Client: My target is a glutaredoxin from Saprospirales: MKSHLREIVLYYDPESSSGKMTAAYARSLSHNVILYSYDKAPPTVTGWRGILQALGMEPKELLDKSKEYYQSNIRGKDFDDEGWLNVIKNNPKLIKYPIAIRGKEAVFCSTPTSILKLVNKSNTERYH

The starting design is a 68-residue minibinder: SNEPGLLTEAELKTVFAGLLEYRRDYLAKVRARGGPPTPAQREEIALIAQLGRILRRKIPEARERAAQ

How does it sit?

Consultant: The binder's opening loop rests Leu7 against target Arg27 and Ser28. Its first helix sets Val15 on target Tyr25 and Tyr22 on target Pro112. From its second helix, Glu44 hydrogen-bonds to target Thr111 and Thr113, and Gln50 to target Asn120, while Leu47, Leu51 and Ile54 cover the target's Tyr25, Leu29, Thr113 and Leu116. All the complexes here are computed models, so the binding outcomes are predictions, not measurements.

Client: What happens when the binder takes the swaps p.Pro4Glu and p.Lys58Asn?

Consultant: Pro4, in the opening loop, has no lasting target contact, and Lys58, in the second helix, leans on target Ser28. The design is predicted to bind better and becomes the current lead. Asn58 hydrogen-bonds to the backbone of Ser28, while Glu4 finds no steady partner. The new bond may help, although the two swaps cannot be separated.

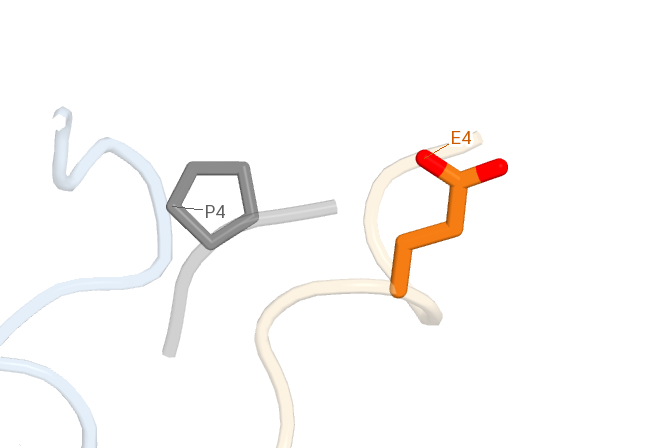
The p.Pro4Glu site, overlaid on the new pose, has the old side chain in gray and the new in orange, with no target residue (blue in other close-ups) near enough to draw. Each close-up shows one of several predicted models, with close polar atoms joined by dashes; the text goes by what most predictions agree on, which may be fewer bonds.

Client: Building on that, what about p.Leu7Met with p.Ile48Ala?

Consultant: Leu7 now lies against target Ala24 and Arg27, and second-helix Ile48 against target Thr113. Predicted binding is worse, so neither swap stays. Met7 meets target Arg27 and Ser28, but Ala48 hardly reaches Thr113. Shortening that side chain may remove useful packing.

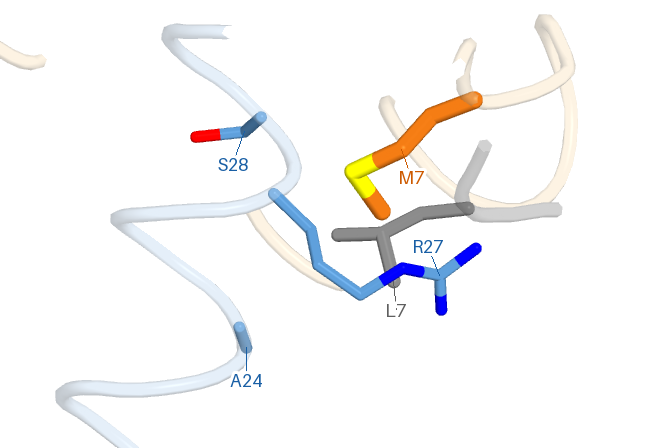
The p.Leu7Met swap is shown with target Ala24, Arg27 and Ser28.

Client: And p.Leu6Ala with p.Leu51Pro?

Consultant: Loop residue Leu6 touches target His31, while Leu51 sits against target Tyr25 and Leu116. This design is predicted to bind far worse and is dropped. It has no reliable placement, so its contacts are unknown. Proline lacks the backbone hydrogen that a helix needs, making distortion of the second helix a reasonable suspicion.

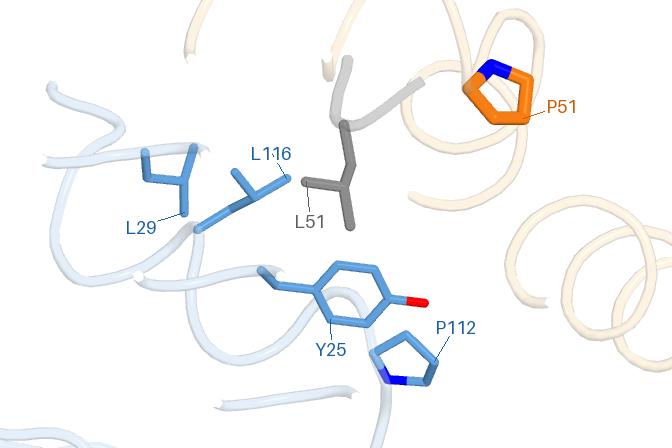
The p.Leu51Pro swap is laid onto the earlier pose beside target Tyr25, Leu29, Pro112 and Leu116.

Client: How do p.Gly18Asp and p.Gly35Glu fare?

Consultant: Gly18, in the first helix, only grazes target Met21 and Tyr25, and loop residue Gly35 has no stable contact. The pair is predicted to bind better, and both join the current lead. Asp18 rests on Met21 and hydrogen-bonds to Tyr25, which also bonds to the backbone of binder Val15. Glu35 stays unengaged. Aspartate plausibly fills vacant space while giving the tyrosine hydroxyl a partner, though its effect is not isolated.

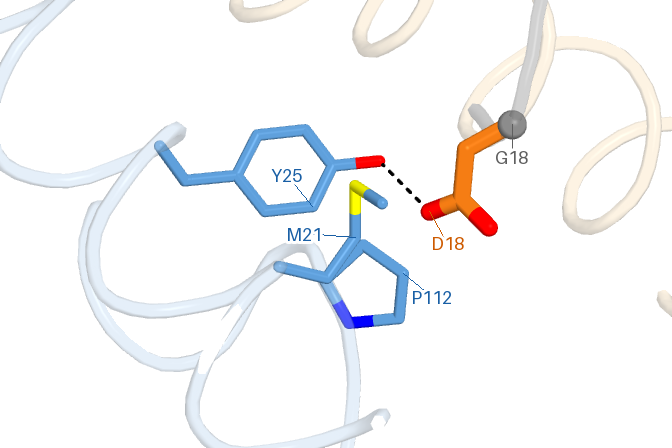
The p.Gly18Asp swap appears with target Met21, Tyr25 and Pro112.

Client: What do p.Gly5Lys and p.Asp18Ile do?

Consultant: Loop residue Gly5 brushes target Arg27 and His31, and Asp18 holds target Met21 and Tyr25. The prediction is worse binding, so the current lead stands. Lys5 gains a backbone hydrogen bond to Arg27, and Ile18 still touches Met21. However, Tyr25 loses its bonds to binder position 18 and the Leu19 backbone, and binder Leu6 leaves His31. A nonpolar side chain probably cannot replace aspartate here.

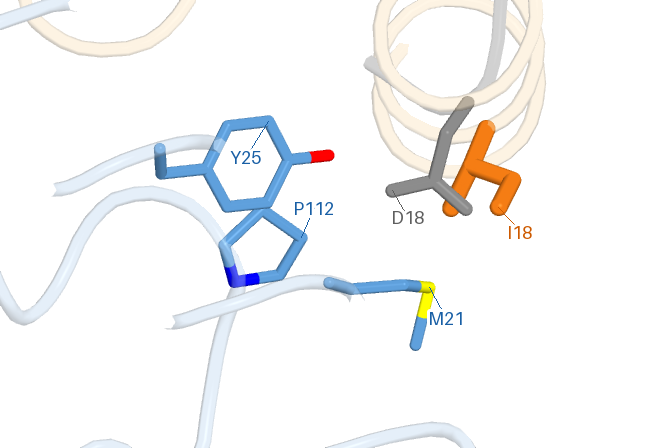
Target Met21, Tyr25 and Pro112 are drawn around p.Asp18Ile.

Client: Suppose the loop takes p.Leu6Tyr and p.Leu7Gln.

Consultant: Leu6 touches target His31 and makes a backbone hydrogen bond to target Arg27, while Leu7 covers target Ala24, Arg27 and Ser28. Predicted binding is about the same, and the swaps are not kept. Tyr6 preserves both contacts. Gln7 hydrogen-bonds to the backbones of Ala24 and Ser28, while binder Leu51 loses target Leu116. The new bonds may merely repay the cost of taking glutamine out of water.

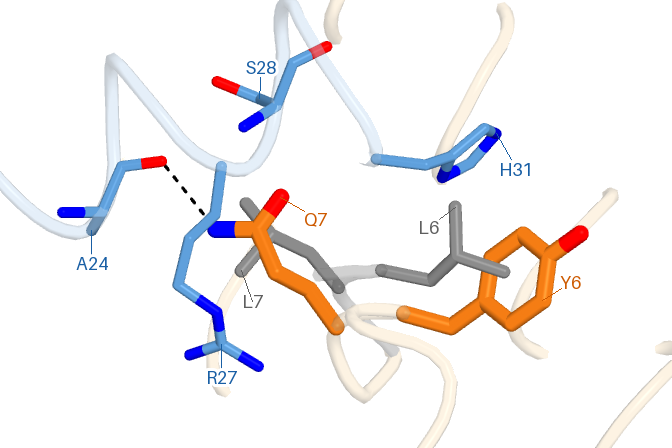
Both p.Leu6Tyr and p.Leu7Gln appear with target Ala24, Arg27, Ser28 and His31.

Client: What about p.Leu7Trp with p.Gln50Asp?

Consultant: Leu7 occupies that same patch, and Gln50 lies on target Leu116 while bonding to target Asn120. The design is predicted to bind far worse and is set aside, with no trustworthy pose. Tryptophan may be too bulky, or aspartate too short to reach Asn120.

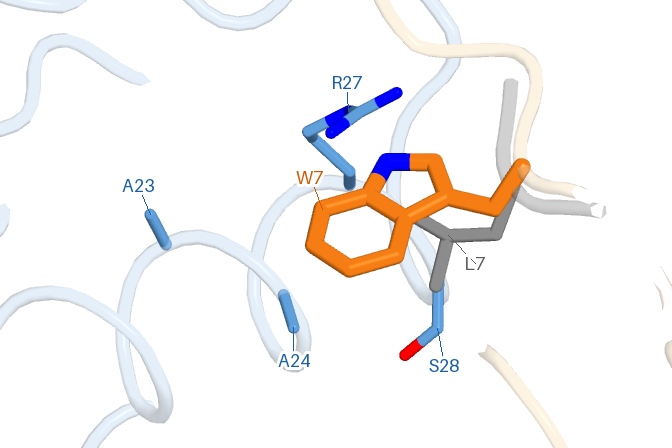
The p.Leu7Trp swap is overlaid on the earlier pose with target Ala23, Ala24, Arg27 and Ser28.

Client: And the reversions p.Asp18Gly and p.Asn58Lys?

Consultant: Asp18 engages target Met21 and Tyr25, and Asn58 bonds to the backbone of target Ser28. Reverting both gives worse predicted binding, so the current lead is unchanged. Gly18 scarcely reaches its neighbors, Lys58 touches Ser28 without the bond, and binder Val15 loses its bond to Tyr25. The missing hydrogen bonds are a likely cause.

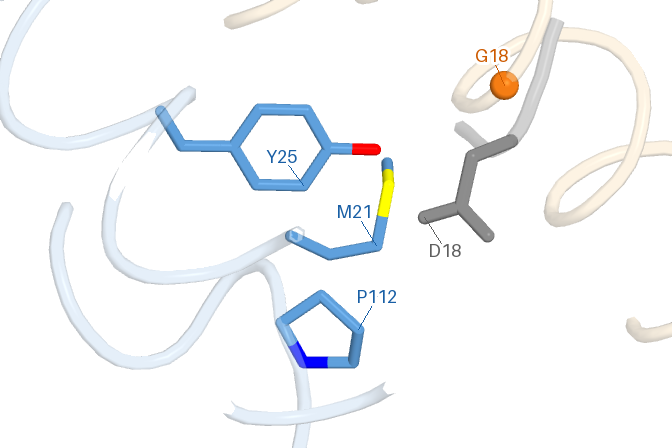
The p.Asp18Gly swap is drawn beside target Met21, Tyr25 and Pro112.

Client: How about p.Leu7Val and p.Glu44Asp?

Consultant: Leu7 contacts target Ala24, Arg27 and Ser28, and Glu44 touches and hydrogen-bonds to target Thr113. Binding is predicted to be far worse, and neither is retained. Val7 misses Ser28, while Asp44 loses Thr113 and only skims target Lys117. The backbone bonds from binder Val15 and Leu19 to target Tyr25 also disappear. Each swap keeps its chemistry but loses a carbon, suggesting that reach matters.

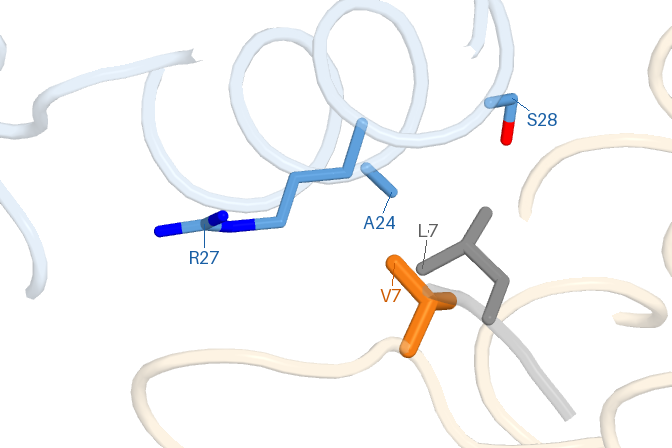
Target Ala24, Arg27 and Ser28 accompany p.Leu7Val.

Client: What comes of p.Tyr22Leu with p.Glu44His?

Consultant: Tyr22 lies over target Thr111 and Pro112, beside the bond from Glu44 to target Thr113. This pair is predicted to bind far worse and is discarded. No dependable arrangement emerges. Aromatic rings stack well on proline and carboxylates suit threonine hydroxyls, so two neighboring supports may be lost at once.

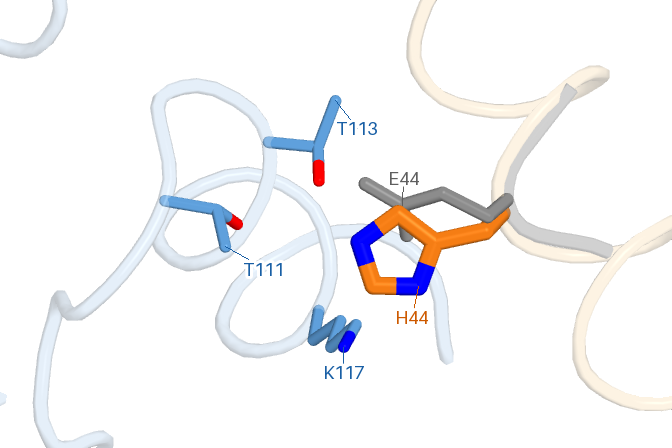
The p.Glu44His swap is placed on the earlier pose with target Thr111, Thr113 and Lys117.

Client: And p.Gly5Arg with p.Ile48Tyr?

Consultant: Gly5 lightly touches target Arg27 and His31, and Ile48 rests on target Thr113. The design is predicted to bind worse, leaving the current lead in place. Arg5 only grazes Arg27. Tyr48 spreads across target Pro112 and Thr113, but binder Val15, Asp18 and Leu19 all lose their hydrogen bonds to target Tyr25. The larger ring may nudge the first helix out of position.

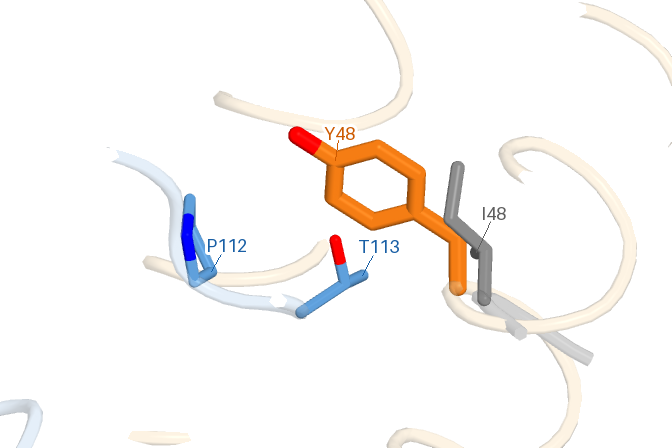
The p.Ile48Tyr swap is shown with target Pro112 and Thr113.

Client: What about p.Glu11Ala and p.Ile48Leu?

Consultant: Glu11, in the first helix, just reaches target Arg27, and Ile48 sits on target Thr113. Predicted binding is far worse, so both are left behind. Leu48 keeps Thr113, while Ala11 has no lasting contact. Binder Leu6, Leu7 and Val15 lose interactions with target His31, Arg27 and Tyr25, respectively. Glutamate's attraction to arginine may steady this region, but the contacts do not fully explain so large a drop.

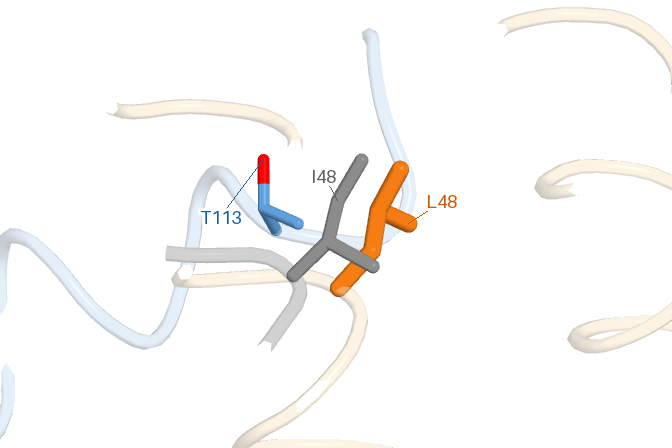
Target Thr113 is drawn beside p.Ile48Leu.

Client: How does a design with p.Gly5Asn and p.Leu51Ala do?

Consultant: Gly5 skims target Arg27 and His31, while Leu51 presses against target Tyr25, Pro112 and Leu116. This one is predicted to bind better and becomes the current lead. Asn5 makes a backbone hydrogen bond to Arg27, and Ala51 meets target Leu29. Binder Leu12 and Asp18 gain packing against target Ser28 and Tyr25, respectively, although some other contacts go. Small, helix-friendly alanine may let the surfaces settle together, but either swap could contribute.

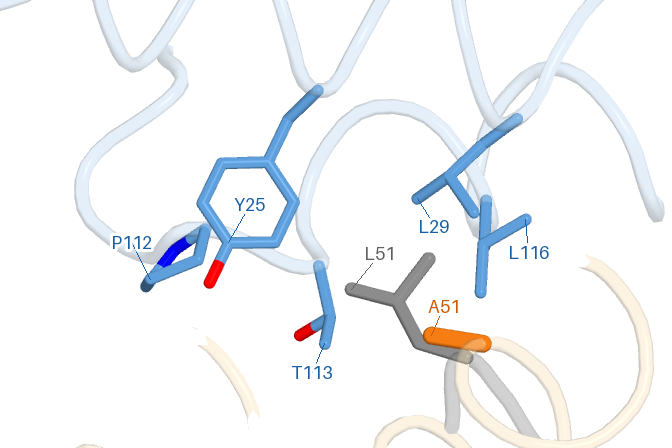
The p.Leu51Ala swap appears among target Tyr25, Leu29, Pro112, Thr113 and Leu116.

Client: From there, what do p.Leu6Trp and p.Leu19Asp give?

Consultant: Leu6 now only brushes target Arg27. First-helix Leu19 lies against target Tyr25 and bonds to it through the backbone. The result is worse predicted binding, and neither carries forward. Trp6 reaches target His31, and Asp19 touches and hydrogen-bonds to Tyr25, but binder Asp18 loses its own bond there and Val15 its packing. The adjacent aspartates may repel each other or compete for one hydroxyl.

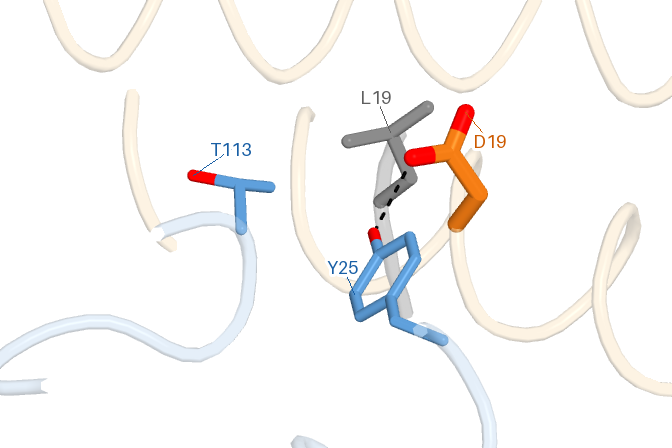
The p.Leu19Asp swap is shown with target Tyr25 and Thr113.

Client: And p.Asp18Leu with p.Leu47Trp?

Consultant: Asp18 touches target Met21 and bonds to target Tyr25, while Leu47 nestles among target Thr113, Leu116 and Lys117. The design is predicted to bind far worse and is not adopted. Without a credible pose, I can only infer that tryptophan crowds its site, that leucine forfeits the Tyr25 bond, or both.

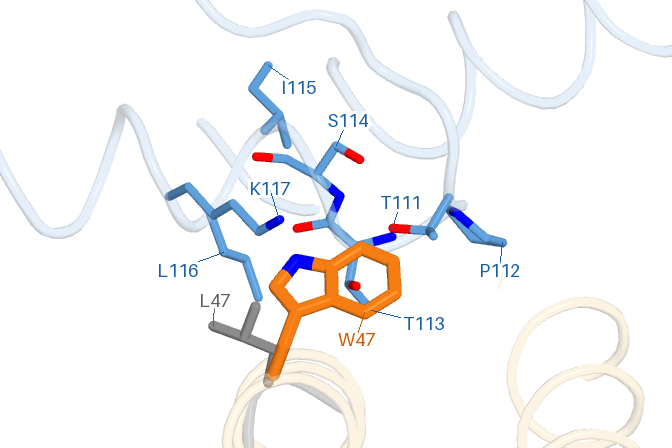
The p.Leu47Trp swap is laid onto the earlier pose beside target Thr111 through Lys117.

Client: What happens with p.Leu7Met and p.Asn58Lys together?

Consultant: Leu7 rests on target Arg27 and Ser28, and Asn58 bonds to that serine's backbone. The pair is predicted to bind better and enters the current lead. Met7 adds target Ala24, and Lys58 both touches Ser28 and keeps the bond. Binder Glu11 forms a salt bridge with Arg27, while binder Asn5 loses its bond there. Flexible side chains may suit this adjusted fit. Both swaps appear earlier in designs predicted to bind worse, so companion swaps or background probably matter.

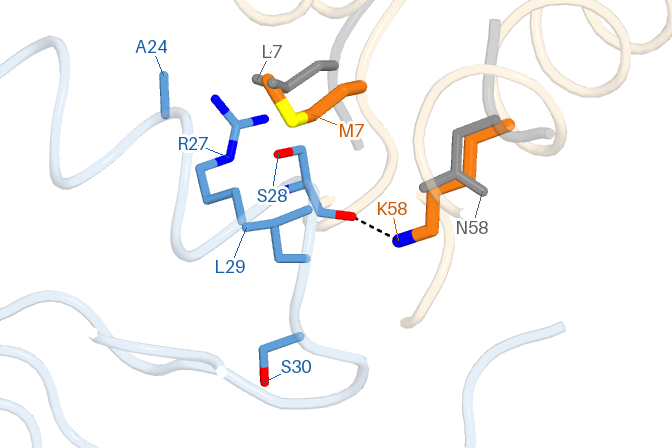
Both p.Leu7Met and p.Asn58Lys appear with target Ala24, Arg27, Ser28, Leu29 and Ser30.

Client: Which design is best overall?

Consultant: That one, which is predicted to bind far better than the start and has a confidently modeled interface: SNEENLMTEAELKTVFADLLEYRRDYLAKVRARGEPPTPAQREEIALIAQAGRILRRKIPEARERAAQ

It carries p.Pro4Glu, p.Gly5Asn, p.Leu7Met, p.Gly18Asp, p.Gly35Glu and p.Leu51Ala, with Lys58 restored.

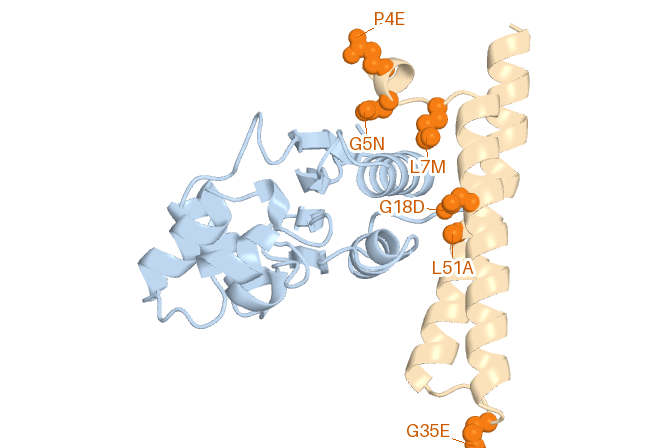
The whole final complex shows the target in pale blue, the binder in pale orange and the side chains changed from the start as orange spheres.

Client: So what does this target want from a binder?

Consultant: The predictions favor surrounding target Tyr25 with nonpolar Val15 and Leu19 plus a hydrogen-bond acceptor, Asp18. Around target Arg27 and Ser28, they favor a medium-length side chain at binder position 7, acidic Glu11 and a hydrogen-bond donor at 58. Target Leu29 takes small Ala51 and nonpolar Ile54. Along the target's stretch from Pro112 to Asn120, the preferred binder residues are aromatic Tyr22, long polar Glu44 and Gln50, and aliphatic Leu47, with isoleucine kept at 48.

Because the swaps come in pairs, individual preferences remain inferences. Within that limit, the predictions argue against proline at binder position 51, tryptophan at 7 or 47, nonpolar replacements for Asp18, a second aspartate at 19, and shortening Glu44.